# Substitutions in an antibody Fv against a DUF4325 protein

The target was a DUF4325 domain-containing protein from Methanobrevibacter.

Target sequence: MVLIKLKEEFGVDLGSRSYAVKLFENLKNSSSKTTIDFEGIEFVSRSFSQEYLNSRLMADFEMEEINVPDAVRKMFNVVLKNNDIDMRY

Starting Fv, with heavy (HC) and light (LC) chains each numbered sequentially: VH: EVQLVESGAEVKKPGSSVKVSCKASGDIFSSFDISWVRQAPGQGLEWMGGITPKSGTANYAQKFQGRVTITADESTSTAYMELSSLRSEDTAVYYCARVKQILRDLLGSPPAMLVWGQGTTVTVSS VL: QSALTQPASVSGSLGQSVTISCTGSSSDIGEDNSVSWYQQHPGKAPNLMIYDALVTSGVSNRFSGSKSGNTASLTISGLQAEDEADYYCSSSNLSGIHVFGGGTKLTVL

Computed backbone of the complex, before any changes:
Amino acid sequence: MVLIKLKEEFGVDLGSRSYAVKLFENLKNSSSKTTIDFEGIEFVSRSFSQEYLNSRLMADFEMEEINVPDAVRKMFNVVLKNNDIDMRY
Amino acid sequence: EVQLVESGAEVKKPGSSVKVSCKASGDIFSSFDISWVRQAPGQGLEWMGGITPKSGTANYAQKFQGRVTITADESTSTAYMELSSLRSEDTAVYYCARVKQILRDLLGSPPAMLVWGQGTTVTVSS
Amino acid sequence: QSALTQPASVSGSLGQSVTISCTGSSSDIGEDNSVSWYQQHPGKAPNLMIYDALVTSGVSNRFSGSKSGNTASLTISGLQAEDEADYYCSSSNLSGIHVFGGGTKLTVL
Repeated sequence: MVLIKLKEEFGVDLGSRSYAVKLFENLKNSSSKTTIDFEGIEFVSRSFSQEYLNSRLMADFEMEEINVPDAVRKMFNVVLKNNDIDMRY
Repeated sequence: EVQLVESGAEVKKPGSSVKVSCKASGDIFSSFDISWVRQAPGQGLEWMGGITPKSGTANYAQKFQGRVTITADESTSTAYMELSSLRSEDTAVYYCARVKQILRDLLGSPPAMLVWGQGTTVTVSS
Repeated sequence: QSALTQPASVSGSLGQSVTISCTGSSSDIGEDNSVSWYQQHPGKAPNLMIYDALVTSGVSNRFSGSKSGNTASLTISGLQAEDEADYYCSSSNLSGIHVFGGGTKLTVL
């Protein structure tokens, strides 16, 4: 089992696509379950979120996310659904 | 890299049954659901059903309810699809696919079929 | 009721853009569904290209997906010869039920 605490690796701001690239480069060829801990994350950019979710979709090893703040969850949903202009009425 | 390898081609008589296997390699088998999709010659894709290997719970498309049985064996990392009472219109390529419920706990997202087997040709003829 | 409607064929010239539509009922393409797009070359298994607005890793950013109302769309820009294939939309719900469209043959001129 691998535990990655994002605040310890990158600080409270996940503002760069390169952070997601680095995260998944270090996990490539992992044979263990990987837990990504979002505790203490205060901000995530659209570009980080796009890279994270694309890489997460294609990961071929077991992963889970824990302690995900509402702000991060909301940005991930915006990116997944492309909700900038949501006319669901 | 995860791969799904299906069993070899089958030639069957009407009224018989076929059982196709799907072996996963290079990952933890119970981490993903397995779906079965078929494609008749010159036709489109048709979802048949799937299974959650950890729980053994299977679900089926209404069209196949009662004729299809989907099972999994965690000890061999293999899923199975058995189709009974075969007819000529069951002639098709049968695919297994690894289904990922990518973000159920995170975003409540419905699943997608990420990794596909090479397909198994089943021919039903008299 | 479970089928999604796609055009049977579309065509475009090298370097141009095409859009493939996928229309369903509100129960097949609604707020609680996710739409995926699969590419299938002759004799090959399908390959997942798009999940909702996410382009899968290793797939060109020339591919994009969108959904509005009960219609999902796949757009392919900068058409290349290797884009010539069959394309299927699929919708899935939270219960794990999947339905496919009838498929669209893309011809690159």

All structures and binding outcomes were predicted by computation rather than measured.

## Trial 1

With HC Lys100Phe, LC Asp52Phe and LC Leu54Val, predicted affinity fell far below that of the starting design, which remained the reference. HC Lys100 in CDR-H3 had hydrogen-bonded to the backbone of target Arg56, Leu57 and Ala59. In CDR-L2, LC Asp52 had formed a salt bridge with target Lys81, and LC Leu54 had rested against target Leu53 and Leu80. Phenylalanine could supply neither polar interaction, but the variant had no reliable pose and the three effects were not separated.

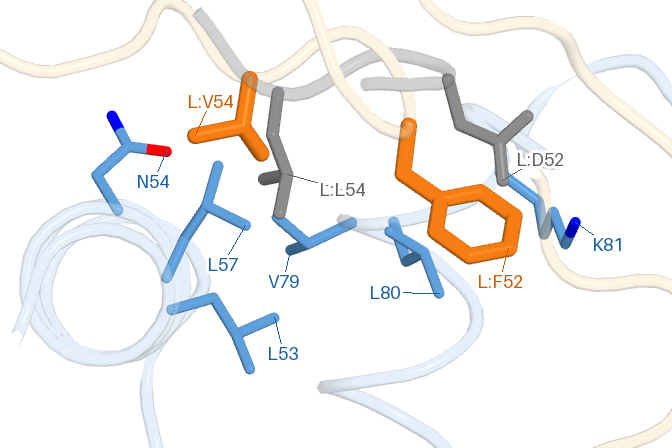
LC Leu54Val and Asp52Phe overlaid on the reference pose near target Leu53, Leu80 and Lys81, with old side chains gray, new ones orange and target residues blue. Here and below, any dashes link polar atoms that lie close in one sampled model; the description keeps to bonds found in a majority of the models.

## Trial 2

HC Leu107Asp with LC Ser34Gln gave a far worse predicted binder, whose placement was uncertain. HC Leu107 in CDR-H3 had packed against target Phe76 and Asn77, and LC Ser34 in CDR-L1 had hydrogen-bonded to target Lys81. Burying a carboxylate against an aromatic ring was probably costly, though the longer glutamine may also have fitted poorly.

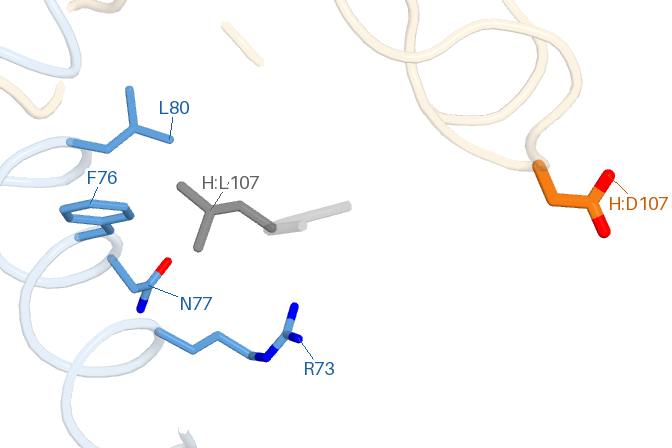
HC Leu107Asp overlaid on the reference pose near target Phe76 and Asn77.

## Trial 3

The substitution was HC Lys100Glu, and the modelled hold on the target became much looser. No dependable pose emerged. Lysine can donate hydrogen bonds to backbone carbonyls, whereas glutamate repels them. The bonds at the end of this target helix therefore appeared to matter more than relieving the like-charge proximity to target Arg56.

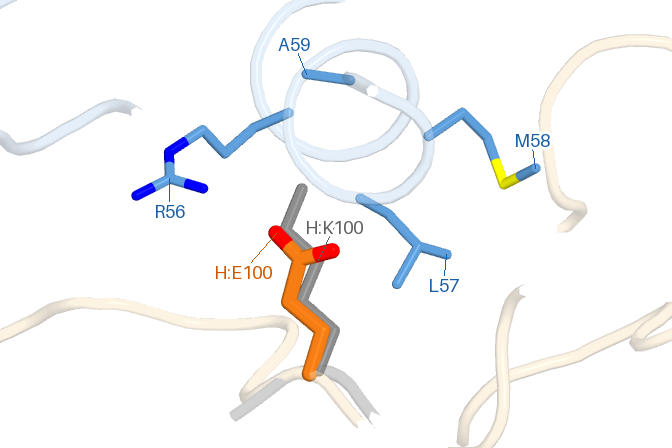
HC Lys100Glu overlaid on the reference pose near target Arg56, Leu57 and Ala59.

## Trial 4

When HC Asp105Tyr and HC Leu114His were put into CDR-H3, predicted affinity fell steeply. HC Asp105 had hydrogen-bonded to target Arg73 through its own backbone, and HC Leu114 had only grazed target Leu57. These contacts did not explain the loss, and the variant could not be placed reliably.

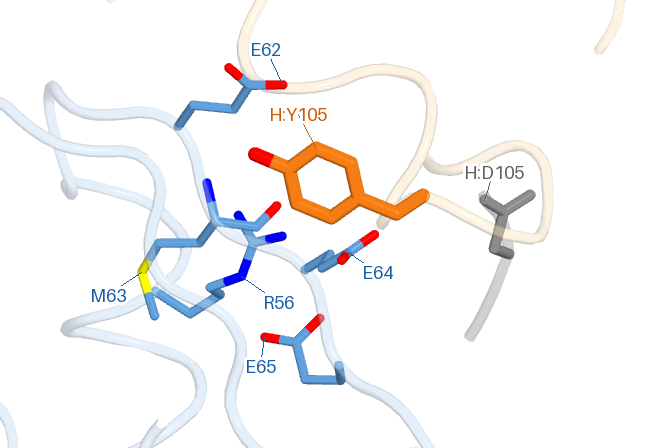
HC Asp105Tyr overlaid on the reference pose near target Arg56, Glu62 and Glu65.

## Trial 5

With HC Ile102Tyr and LC Asp52Ile, computed affinity fell. HC Ile102 in CDR-H3 had lain against target Arg56 and Leu57, while LC Asp52 had paired with target Lys81. Losing that charge pair was a plausible cause, but the pose was uncertain and the tyrosine's contribution unknown.

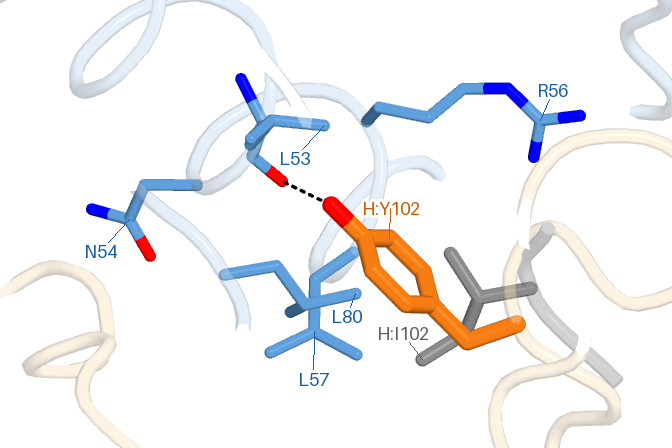
HC Ile102Tyr near target Leu53, Arg56 and Leu57.

## Trial 6

HC Ile102Phe, LC Thr56Val and LC Ser57Leu made a better predicted binder, which became the reference. HC Phe102 kept the contacts with target Arg56 and Leu57 and reached target Leu53, which HC Leu103 released. In CDR-L2, LC Leu57 retained target Met58 and added packing and a backbone hydrogen bond to target Asn54, while LC Val56 remained peripheral. Broader nonpolar coverage of this helix may have helped, although the trial isolated no single substitution.

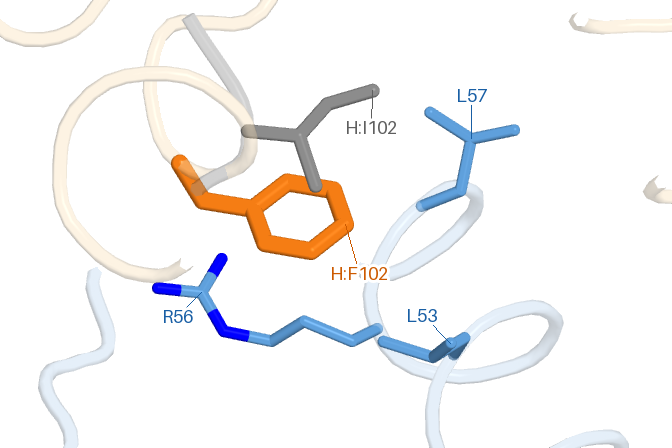
HC Ile102Phe near target Leu53, Arg56 and Leu57.

## Trial 7

The substitution was LC His98Phe, and the modelled hold tightened, so it was carried forward. Neither side chain at this CDR-L3 position made lasting contact with the target, and HC Leu106 lost a backbone hydrogen bond to target Arg73. The contacts left the gain unexplained; better packing within the Fv was one possibility.

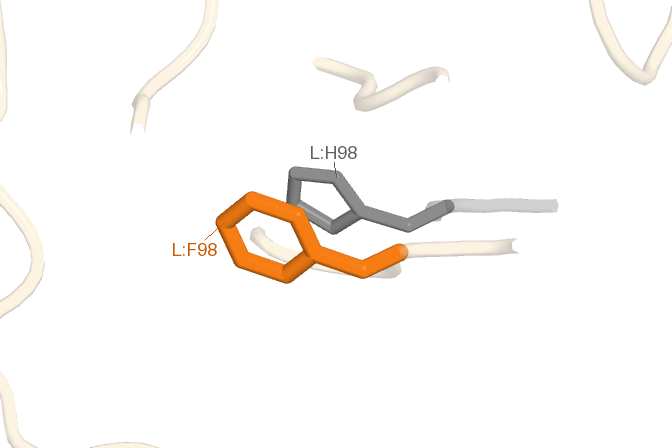
LC His98Phe, with no target residue near enough to draw.

## Trial 8

When HC Phe102Ile was introduced, predicted affinity fell, and the reference kept its phenylalanine. The ring had by then contacted target Leu53, Arg56, Leu57 and Leu80, of which isoleucine reached only Leu57. HC Lys100 also lost its hydrogen bond to the backbone of target Leu57. This isolated reversal suggested that the larger, flat side chain better spanned the surface between the target's helices.

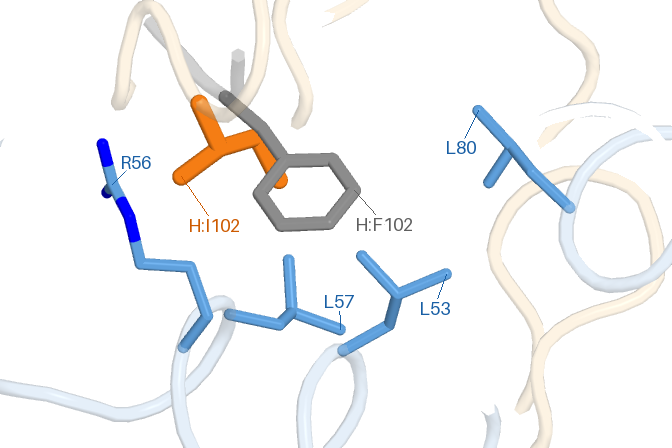
HC Phe102Ile near target Leu53, Arg56, Leu57 and Leu80.

## Trial 9

With HC Ala112Val, computed affinity rose, and the variant became the reference. The CDR-H3 alanine had made no persistent target contact, whereas valine brushed target Leu57. So light a contact hardly explained the gain, and the branched side chain may also have steadied the loop.

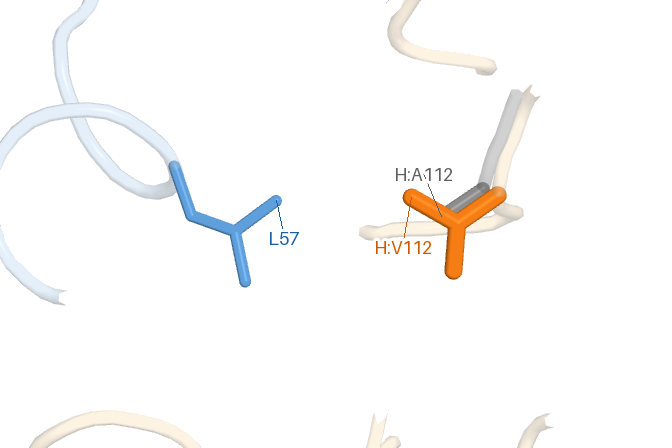
HC Ala112Val near target Leu57.

## Trial 10

HC Leu106Trp with LC Leu54Tyr produced a far worse predicted binder, without a trustworthy pose. HC Leu106 in CDR-H3 had fitted against target Val68 and Phe76, and LC Leu54 against target Leu53, Asn54 and Leu80. One or both sites probably lacked room for a bulky aromatic ring.

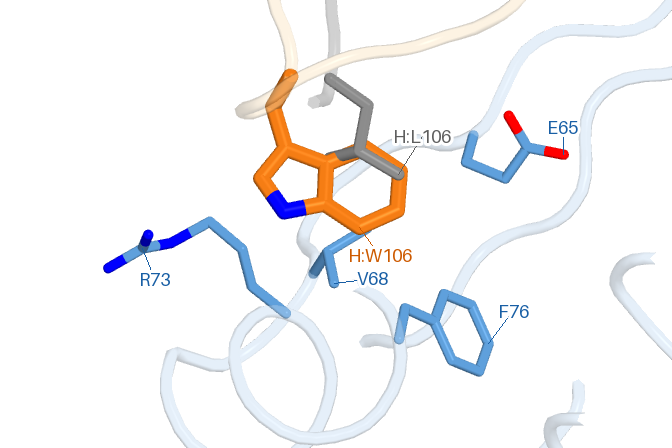
HC Leu106Trp near target Glu65, Val68, Arg73 and Phe76.

## Trial 11

The substitutions were HC Gln101Asp and LC Leu57Arg, and the modelled hold tightened; both entered the reference. Like the leucine, LC Arg57 packed against target Asn54, but it also formed a salt bridge with target Glu51, a hydrogen bond to target Ser55 and a backbone hydrogen bond to target Asn54. Its long, charged side chain seemed suited to this polar stretch of helix.

HC position 101 made no stable target contact before or after, but its CDR-H3 neighbours changed partners. HC Leu103 gained target Leu53 and Leu80, HC Phe102 released target Leu53, and HC Lys100 lost both its hydrogen bond and its like-charge proximity to target Arg56. Either substitution could have contributed.

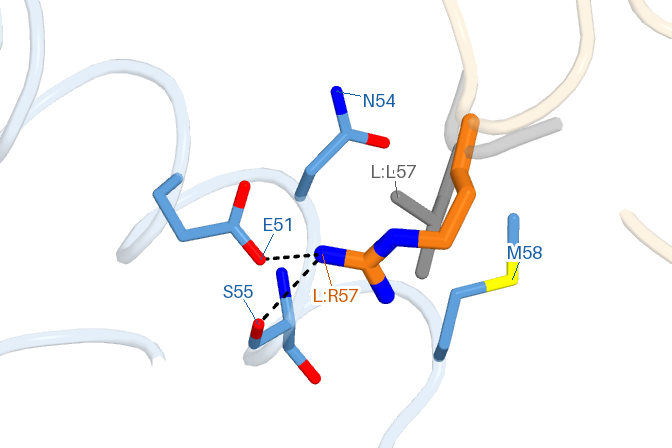
LC Leu57Arg near target Glu51, Asn54 and Ser55.

## Trial 12

When HC Lys100Arg and LC Asn93Asp were introduced, predicted affinity fell. HC Arg100 kept the hydrogen bond to the backbone of target Leu57 but lost that to target Ala59, and HC Arg98 lost its salt bridge with target Asp60. The broader guanidinium group may have fitted the helix end less well. LC position 93 in CDR-L3 had no lasting target contact in either form, although an indirect effect remained possible.

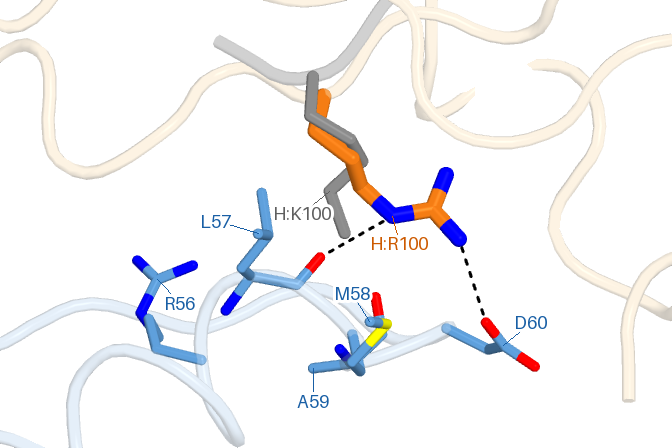
HC Lys100Arg near target Leu57, Ala59 and Asp60.

## Trial 13

With HC Phe32Tyr, HC Lys100Arg and LC Ala53Ser, computed affinity fell sharply. HC Tyr32 in CDR-H1 gained a hydrogen bond to the backbone of target Ala59, and LC Ser53 in CDR-L2 gained one to that of target Lys81. However, HC Arg100 again missed target Ala59 and lay near the like charge of target Arg56, while HC Arg98 again lost target Asp60. The added hydrogen bonds apparently did not compensate, though no substitution could be blamed alone.

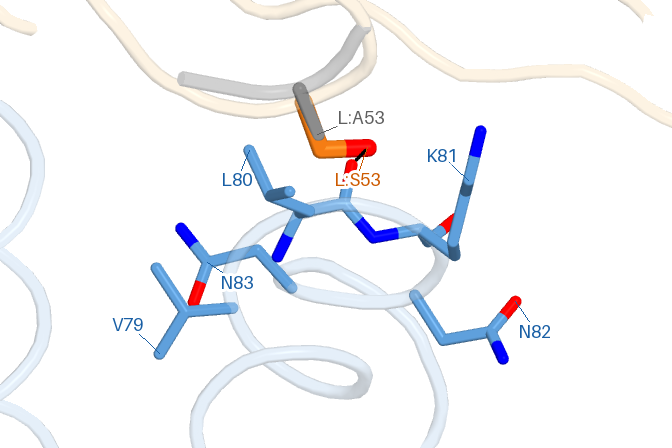
LC Ala53Ser near target Leu80, Lys81, Asn82 and Asn83.

## Trial 14

The substitutions were HC Ser109Val, LC Ser34Tyr and LC Val56His, and the modelled hold became far looser. HC Ser109 in CDR-H3 and LC Ser34 had only skimmed target Leu80 and Lys81, respectively, while LC Val56 had packed against target Leu57. All three replacements were larger and may have crowded the interface, but no reliable pose was available to confirm this.

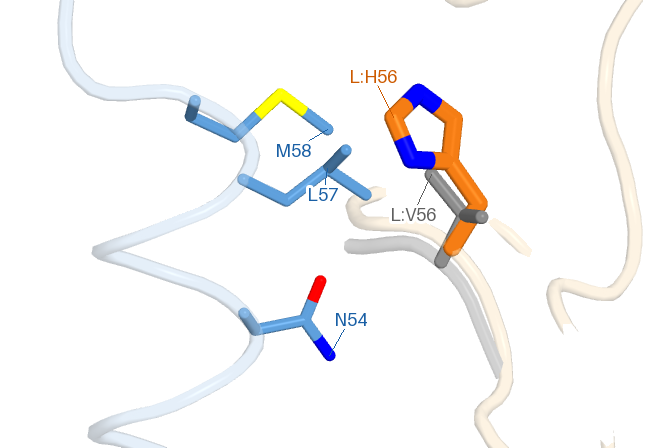
LC Val56His overlaid on the reference pose near target Asn54, Leu57 and Met58.

## Trial 15

When LC Asp52Glu was introduced, predicted affinity held about level, and the reference was retained. Glutamate preserved the contact with target Leu80 and the salt bridge with target Lys81, although it no longer packed against that lysine. Together with trials 1 and 5, this suggested that charge mattered more here than length.

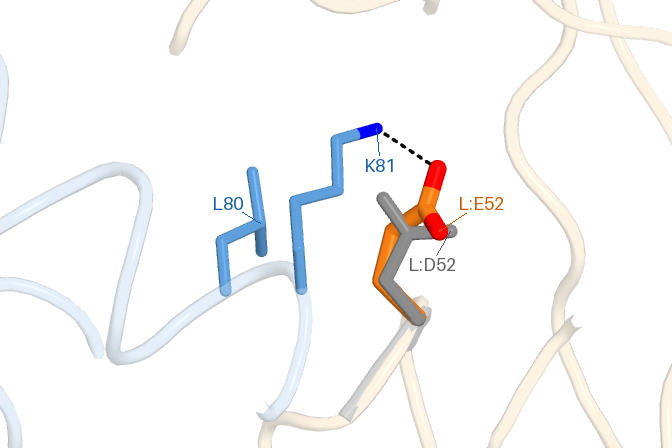
LC Asp52Glu near target Leu80 and Lys81.

## Final design and target preferences

The best design was that of trial 11, predicted to bind far better than the start. It carried HC Gln101Asp, Ile102Phe and Ala112Val, and LC Thr56Val, Ser57Arg and His98Phe.

Final sequences: VH: EVQLVESGAEVKKPGSSVKVSCKASGDIFSSFDISWVRQAPGQGLEWMGGITPKSGTANYAQKFQGRVTITADESTSTAYMELSSLRSEDTAVYYCARVKDFLRDLLGSPPVMLVWGQGTTVTVSS VL: QSALTQPASVSGSLGQSVTISCTGSSSDIGEDNSVSWYQQHPGKAPNLMIYDALVVRGVSNRFSGSKSGNTASLTISGLQAEDEADYYCSSSNLSGIFVFGGGTKLTVL

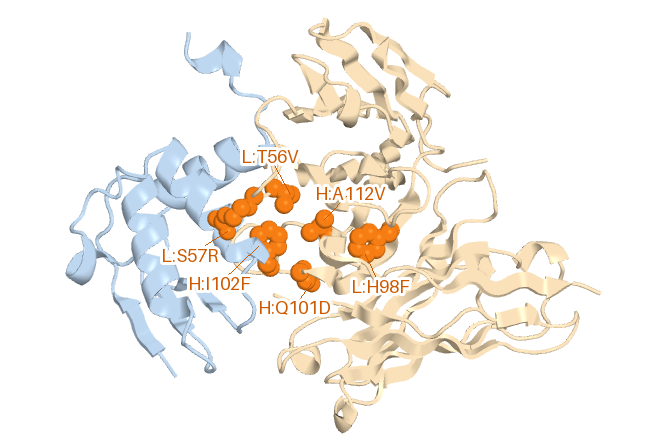
The final complex, with the target pale blue, the binder pale orange and side chains that differ from the start as orange spheres.

The predictions favored nonpolar coverage of target Leu53, Leu57, Phe76 and Leu80, supplied mainly by HC Phe102 and the leucines at HC 103, 106 and 107 and LC 54. Around this patch they favored lysine at HC 100 for the target backbone at Leu57 and Ala59, and an acidic residue at LC 52 for target Lys81. Arginine at LC 57, facing target Glu51, was also favored, though tested only alongside HC Asp101. HC Val112 and LC Phe98 helped with little or no direct contact.

The predictions most clearly disfavored an acid at HC 100. On the less certain evidence of combined substitutions, they also argued against arginine or phenylalanine there, a charge at HC 107, loss of the acid at LC 52, and bulky aromatics at HC 106 or LC 54.